# Designing a minibinder for a Leptospira SLBB domain protein

The target is an SLBB domain protein from Leptospira.

Target sequence: MFLKITKYLVAGLIVSCFAFYLKEHPEIRNHIYTPEMIEVSIKGPVKHPGVYNLESGSTGRDLIEKAGGLLPGASVKIEENGLNQLLVDGQALDLGKR

Starting binder: SNAFKEFITYHVYSVFVPEGLIPRLEELIAMYKEKRKSASGEELEEADKKIKGYEKQYRYAKKNEEFALKLADEIVDFVEN

A model of the two together, with the target as the first chain:
């Protein structure tokens, strides 16, 4: 009885630690199962405009961050431009000119 | 025990399915299907495009969910047997 309880505690610890490790290392996780990737583009006052591949579940904010962030002095409102919403594959995010 | 299975499932699931993704996709698909009912012309085409895109992401997310749940079950079986 007590040896089985100990086994469950050790196994639970191992699994939770390994799960955190895989979440921090998607390149290793992807050898097990490859996530759906979406291709999106961004234009406007960002450091690196262009085309990016992101995991499904990424938002407009994630795309801006991937592009290096907003240029200094850019006035883009995240809520106003819907940047907290999920991106869809093939989306073109145009933030306009500064 | 049931608690052990839930704990393993939660952690394994979290590796393969981003938190909140499936409910958000379901919500977005339902929202655009509702908007589609009163749309015409370009609005209809845009709504259909969004629905198609999010449904593709949803199918892939559900496939990942199925994989994660099977893996979690296998881990629990290994530990218990």
């Amino acid at each position: 009885m007590f040896l089985k309880i100990t086994k469950y505690l050790v196994a639970g610890l191992i699994v939770s630690c390994f799960a955190f490790y895989l979440k921090e290392h998607p390149e290793i996780r992807n050898h097990i199962y490859t996530p759906e990737m979406i291709e999106v583009s961004i234009k406007g006052p960002v450091k690196h405009p262009g085309v990016y591949n992101l995991e499904s579940g990424s938002t407009g904010r994630d795309l801006i961050e991937k592009a290096g962030g907003l240029l200094p002095g850019a006035s883009v409102k995240i809520e106003e431009n819907g940047l907290n919403q999920l991106l869809v594959d093939g989306q073109a995010l145009d933030l306009g000119k500064r | 025990s049931n608690a052990f299975k839930e704990f393993i499932t939660y952690h394994v699931y979290s590796v393969f399915v981003p938190e909140g993704l499936i409910p958000r996709l379901e919500e977005l698909i339902a929202m655009y299907k509702e908007k589609r009912k009163s749309a015409s012309g370009e609005e209809l085409e845009e709504a259909d495009k969004k629905i198609k895109g999010y449904e593709k992401q949803y199918r892939y997310a559900k496939k990942n969910e199925e994989f994660a749940l099977k893996l979690a079950d296998e881990i629990v079986d290994f530990v218990e047997n």

All structures and binding outcomes here are computed predictions, and none has been measured.

## Contacts with the target's helices and loops

Problem: Binder V15 packs against target A19, L22 and R29, while binder Q57 hydrogen-bonds to target S56 and the L87 backbone. What do V15M and Q57H do?

Solution: The variant comes out behind the starting design, which remains the incumbent. No reliable binding arrangement emerges. Methionine may crowd valine's site, or histidine may miss glutamine's partners.

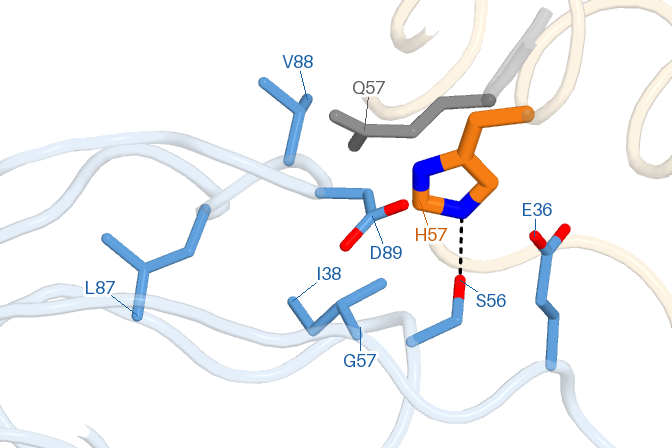
Q57H near target S56, G57 and L87, with the old side chain gray, the new one orange and target residues blue. Each close-up shows one of several predicted models, with close polar atoms joined by dashes; the text goes by what most predictions agree on, which may be fewer bonds.

Problem: Binder Y54 rests on target L86 and V88 and hydrogen-bonds to the L86 backbone. Binder V79 lies against target K7, Y8 and A11, with a backbone hydrogen bond to K7. How do Y54F and V79D fare?

Solution: They are inferior by the score, and the docking is uncertain. Losing tyrosine's hydroxyl or charging a nonpolar contact could each be responsible.

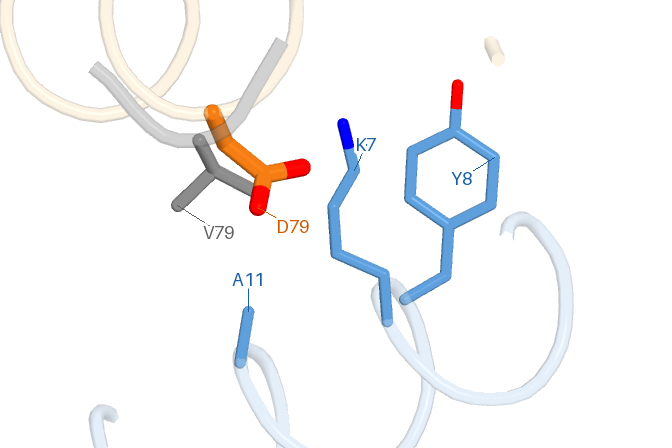
V79D beside target K7, Y8 and A11.

Problem: Binder F4 sits on target Y8 and A11. What happens when F4Y accompanies Q57I, at the binder position bonded to target S56 and L87?

Solution: The pair falls behind in the prediction, without a dependable placement. Isoleucine cannot make side-chain hydrogen bonds, and tyrosine's hydroxyl may suit the greasy patch poorly.

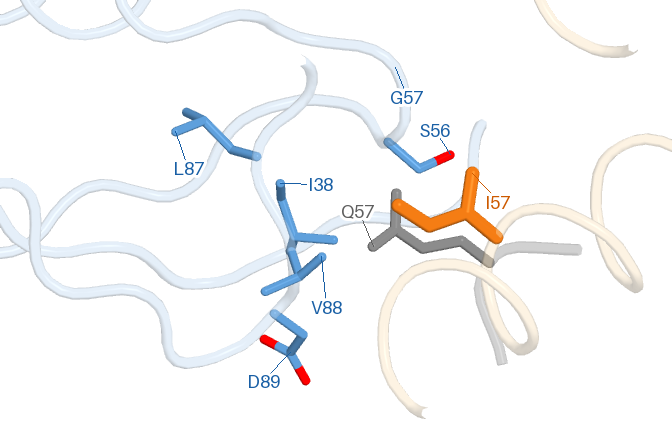
Q57I near target I38, S56 and L87.

Problem: Binder Y60 leans on target P35 and E36, and binder V79 on the target's first helix. What follows from Y60I with V79N?

Solution: The incumbent stays ahead. The modelled complex is unreliable, but asparagine, like aspartate earlier, plausibly puts too much polarity at binder position 79.

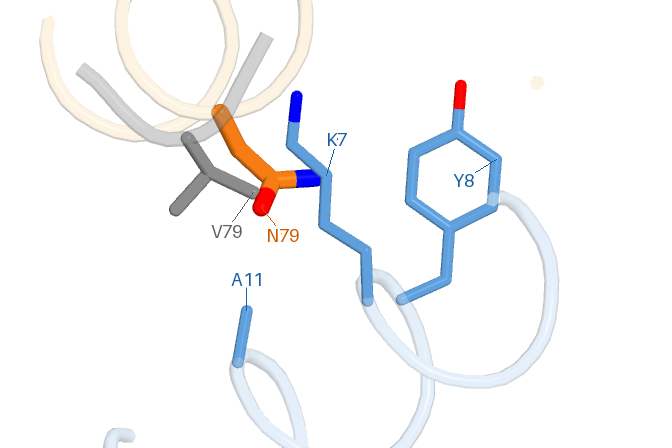
V79N beside target K7, Y8 and A11.

Problem: Binder Y54 covers target L86 and V88, and binder N64 touches and hydrogen-bonds to target Y33. How does the prediction treat Y54E with N64I?

Solution: This step is inferior, with no trustworthy pose. Glutamate probably covers hydrophobic residues badly, and isoleucine cannot keep asparagine's hydrogen bond.

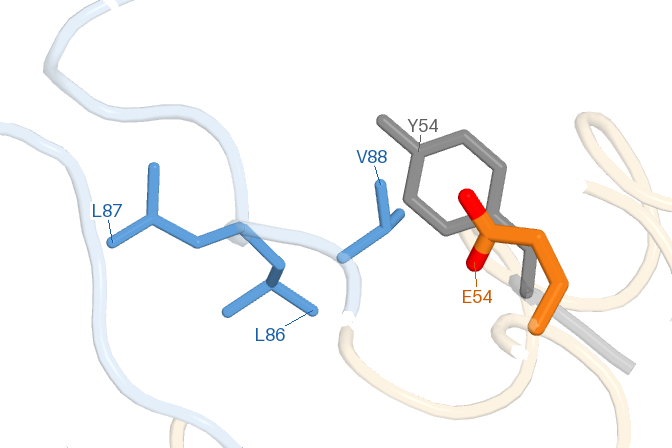
Y54E near target L86, L87 and V88.

Problem: Binder F4 meets target Y8 and A11, whereas binder K63 only grazes target Y33. What about F4D and K63S?

Solution: The variant comes out behind and cannot be placed with confidence. Exchanging a contacting ring for a small acid seems the likelier cause, though neither replacement is tested alone.

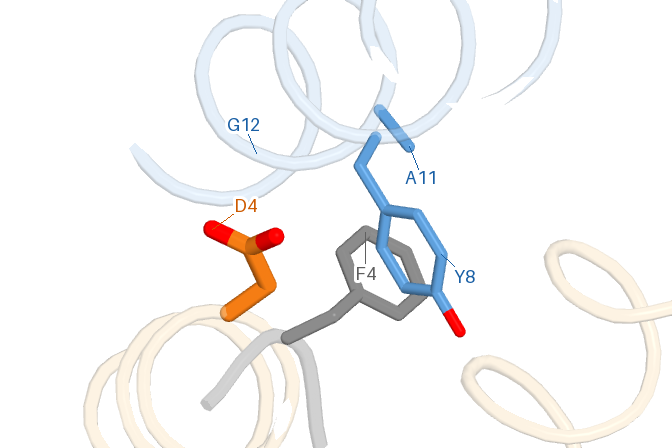
F4D near target Y8, A11 and G12.

Problem: Binder H11 rests on target S16, and binder Y60 on target P35 and E36. Where do H11N and Y60F leave the design?

Solution: It is about level, so the incumbent stays. Binder N11 still meets target S16, and binder F60 keeps target E36 but not P35. Neither histidine's ring nor tyrosine's hydroxyl appears essential.

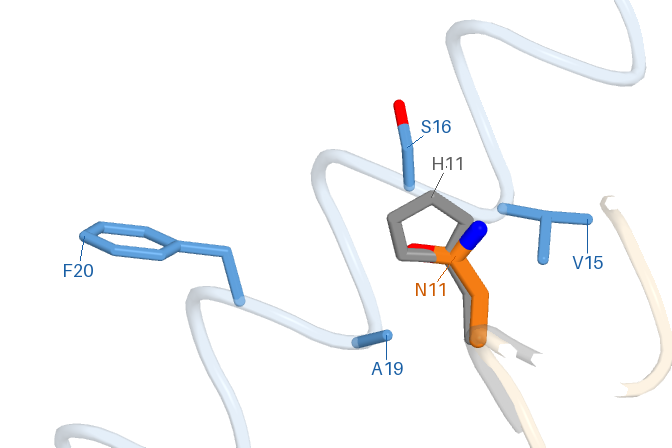
H11N near target V15, S16 and A19.

Problem: Binder S1 brushes target Y8, and binder Q57 bonds to target S56 and L87. What is the effect of S1I with Q57R?

Solution: The design drops far behind, with no credible docking. Arginine may be too long for this site, and its side chain cannot accept hydrogen bonds as glutamine's can.

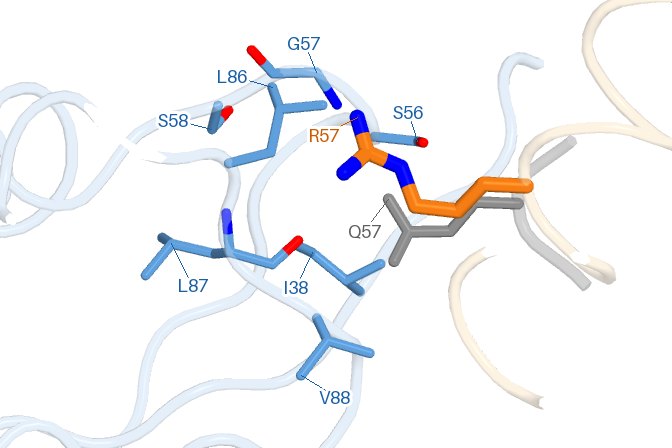
Q57R, laid onto the earlier design's pose, near target S56, G57 and L87.

## Along the binder's third helix

Problem: Binder K49 has no lasting target contact, while binder Q57 engages target S56 and L87. What do K49F and Q57E bring?

Solution: The pair comes out far ahead in the prediction and becomes the incumbent. Binder F49 lies across target V88, G90 and Q91. Binder E57 packs against target I38 and hydrogen-bonds to S56 and the G57 backbone.

Elsewhere, binder F16 reaches target R29, binder L21 reaches target G57, and binder K63 forms a salt bridge with target E36. The ring probably buries additional surface, and glutamate is a good acceptor for a backbone NH, but their shares cannot be separated.

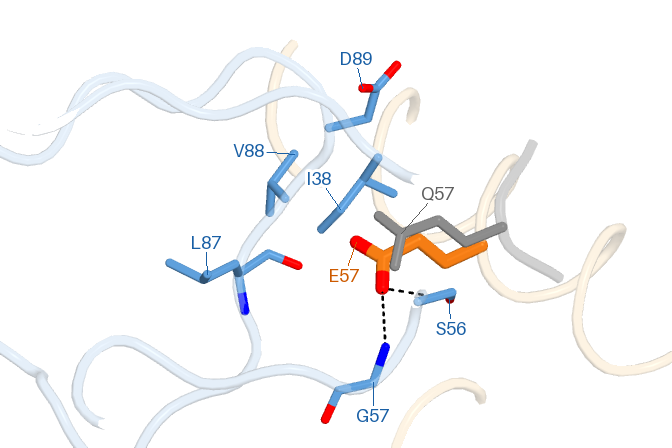
Q57E near target I38, S56 and G57.

Problem: Binder K63 now pairs with target E36, and binder I75 skims target V15. How do K63F and I75V compare?

Solution: They are inferior to the incumbent. Binder F63 settles on target Y33, binder V75 stays marginal, and binder L21 leaves target G57. Aromatic packing apparently fails to repay the lost salt bridge.

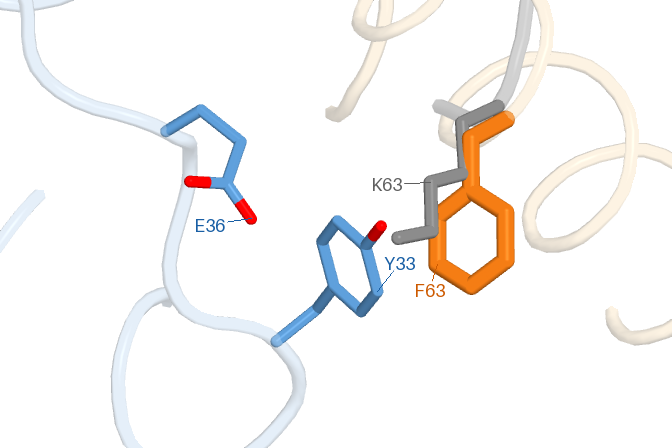
K63F near target Y33 and E36.

## Where the binder's first and third helices meet the target

Problem: Binder F16 and F67 both press on target I32 and Y33, with F16 also touching target R29. What comes of F16S and F67V?

Solution: The prediction puts them behind. Neither smaller residue holds a contact, suggesting that this patch needs bulk. Binder K50 gains target V88, but the salt bridge to target E36 disappears.

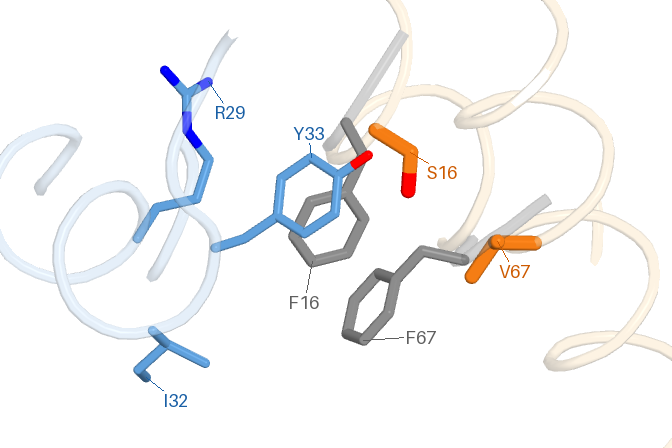
F16S and F67V near target R29, I32 and Y33.

Problem: Binder S14 touches and hydrogen-bonds to target K23, and binder Y60 rests on target E36. What do S14G and Y60P change?

Solution: The result is far inferior by the score. Both new residues hardly reach their partners, and binder V15 and F16 lose target R29. Glycine and proline both tend to destabilize helices, which may compound the lost contacts.

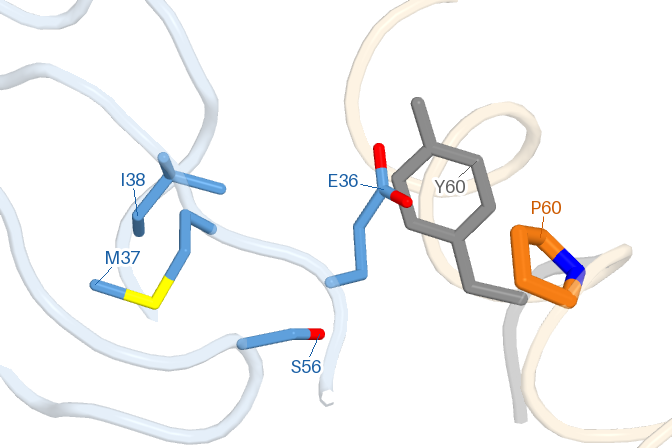
Y60P near target E36, I38 and S56.

Problem: Binder I8 packs against target V15, and binder K56 makes a salt bridge with target D89. How do I8W and K56H perform?

Solution: They trail by a wide margin, and no convincing pose is found. Tryptophan may be too bulky, while mostly neutral histidine would poorly replace lysine's charge.

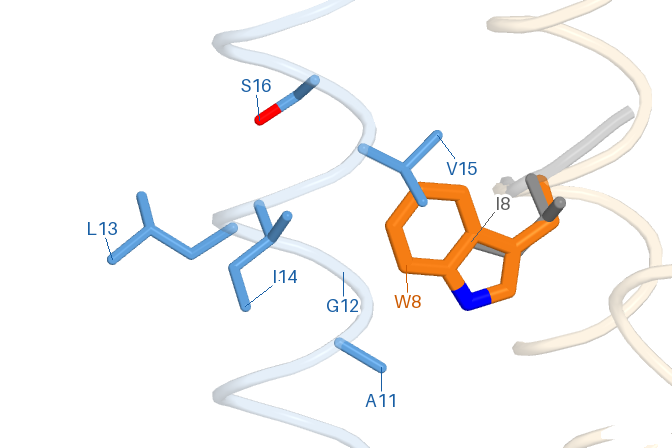
I8W, laid onto the earlier design's pose, near target A11, G12 and V15.

## Surfaces of the binder's second and third helices

Problem: Binder K50 lightly touches target V88 and Q91, and binder E55 has no stable contact. What results from K50F with E55K?

Solution: Far superior by the score, this variant is the new incumbent. Binder F50 packs against target V88 and Q91, while binder K55 remains out of contact. Binder E57 loses target I38 and its bond to S56, and binder L21 loses target G57. Wider aromatic coverage of the loop is the likely benefit, though the charge reversal may contribute.

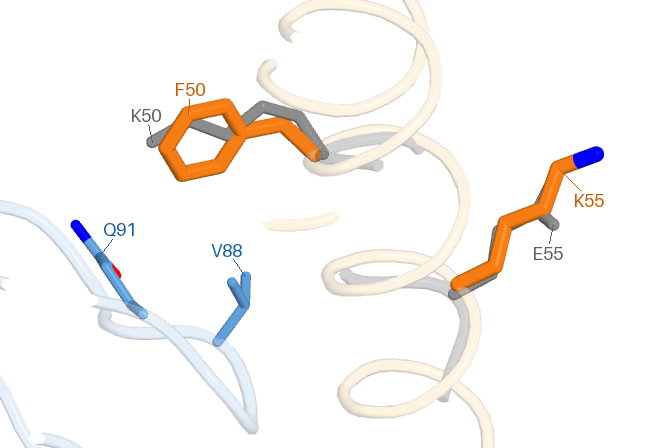
K50F and E55K, with target V88 and Q91.

Problem: Neither binder A30 nor binder D77 steadily touches the target. Do A30K and D77K matter?

Solution: The prediction is essentially unchanged, and the incumbent stays. Binder R24 gains a hydrogen bond to the target N84 backbone, but neither lysine engages, probably explaining the tie.

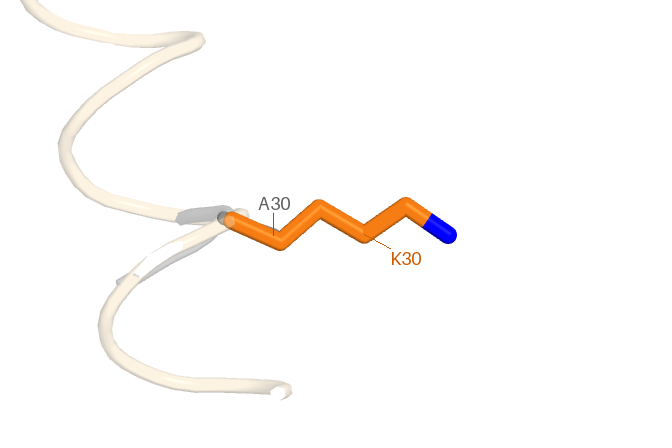
A30K, with no target residue close enough to draw.

Problem: Binder D73 also lacks a regular partner on the target. What if D77K is combined with D73A?

Solution: The designs are roughly even, and neither replacement is kept. Both positions stay off the interface, where charge seems to matter little.

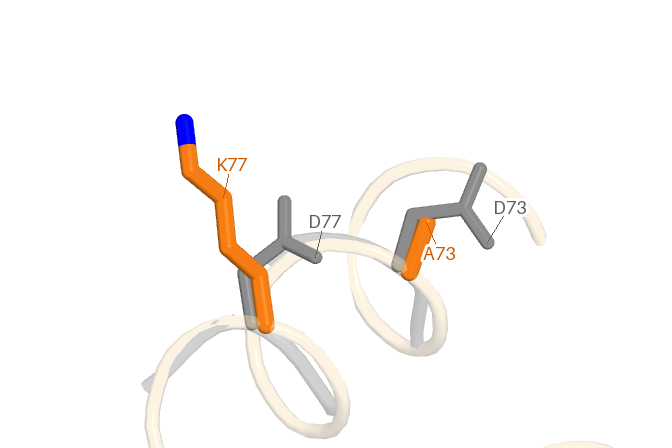
D73A and D77K, with no target residue close enough to draw.

## Around the target's helical segments

Problem: Binder F7 lies on target G12 and S16, and binder V15 on target A19, L22 and R29. How do F7Q and V15D fare?

Solution: They come out far behind. Binder Q7 loses contact, binder D15 only brushes target A19, and binder I8, H11 and S14 lose interactions too. Despite new hydrogen bonds elsewhere, polar replacements seem to loosen this largely hydrophobic face.

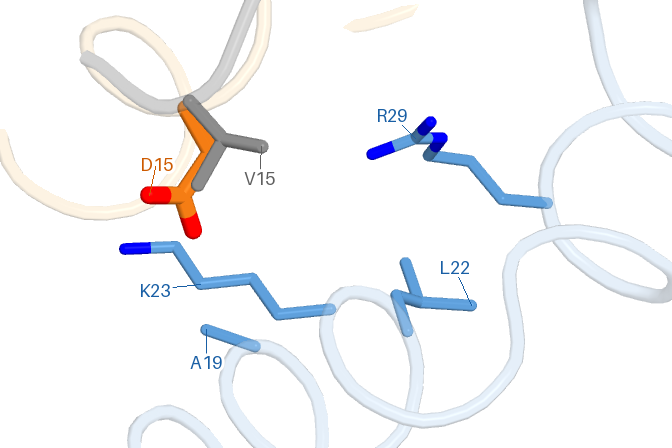
D15 from the V15D replacement near target A19, L22 and R29.

Problem: Binder F16 rests on target R29 and Y33, and binder G53 just reaches target V88. What happens with F16Q and G53K?

Solution: The incumbent is far superior, and the variant's placement is uncertain. Glutamine gives up the ring, as serine did, and lysine may not fit in glycine's space.

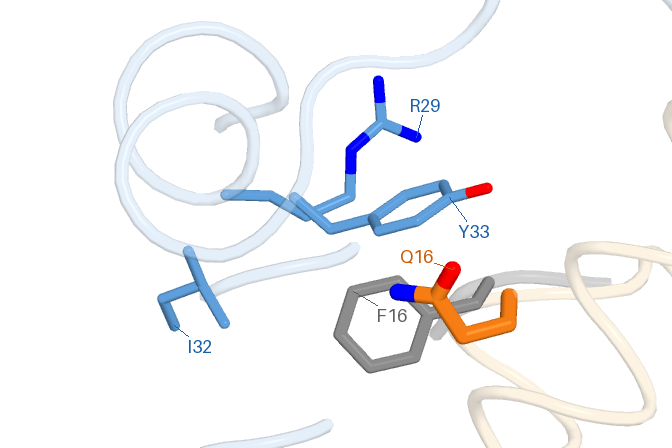
F16Q, laid onto the earlier design's pose, near target R29, I32 and Y33.

Problem: Binder F4 contacts target Y8 and A11, and binder I8 contacts target V15. What is predicted for F4K with I8W?

Solution: The pair lands far behind. Binder K4 touches and hydrogen-bonds to target Y8 but loses A11, while binder W8 spreads over target A11, G12 and V15. Binder F7 loses target S16 and binder E80 loses target Y8, so tryptophan may disturb the fit between the helices.

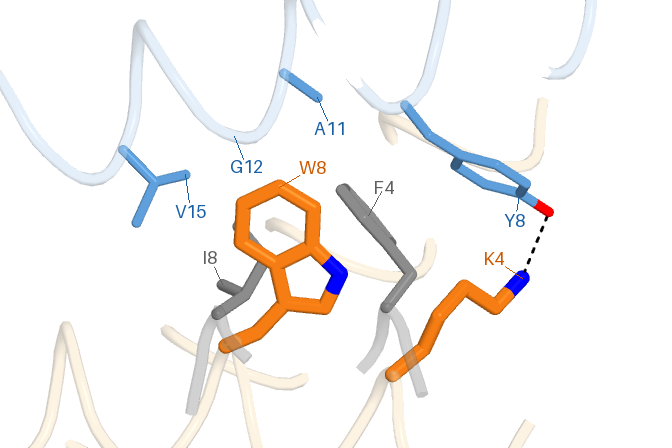
I8W and F4K near target Y8, A11, G12 and V15.

## What the target wants from a binder

The best design carries K49F, K50F, E55K and Q57E. It is far ahead of the start in the prediction, with a confidently modelled interface.

Final binder: SNAFKEFITYHVYSVFVPEGLIPRLEELIAMYKEKRKSASGEELEEADFFIKGYKKEYRYAKKNEEFALKLADEIVDFVEN

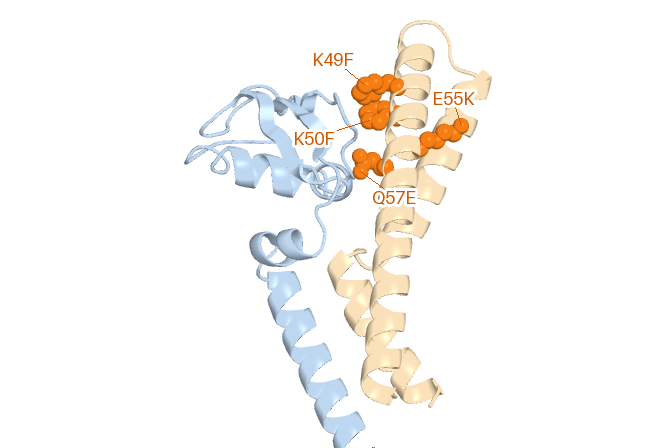
The whole final complex, target pale blue and binder pale orange, with side chains that differ from the start as orange spheres.

The predictions favor aromatic residues at binder positions 49 and 50, covering target V88 and Q91. Nearby, binder Y54, L21, L25 and L28 surround target L86. Along the target's helical segments, the favored binder residues are phenylalanines at 4, 7, 16 and 67 and compact hydrophobics at 8, 15 and 79.

The favored polar contacts pair binder E57 with the target G57 backbone, binder K56 and K63 with target D89 and E36, binder S14 with target K23, and binder N64 with target Y33.

Because replacements come in pairs, individual preferences are inferences. The predictions argue against polar residues at the binder's hydrophobic contacts, tryptophan at 8, histidine, isoleucine or arginine at 57, and helix breakers at 14 and 60. Binder positions 30, 73 and 77 appear tolerant.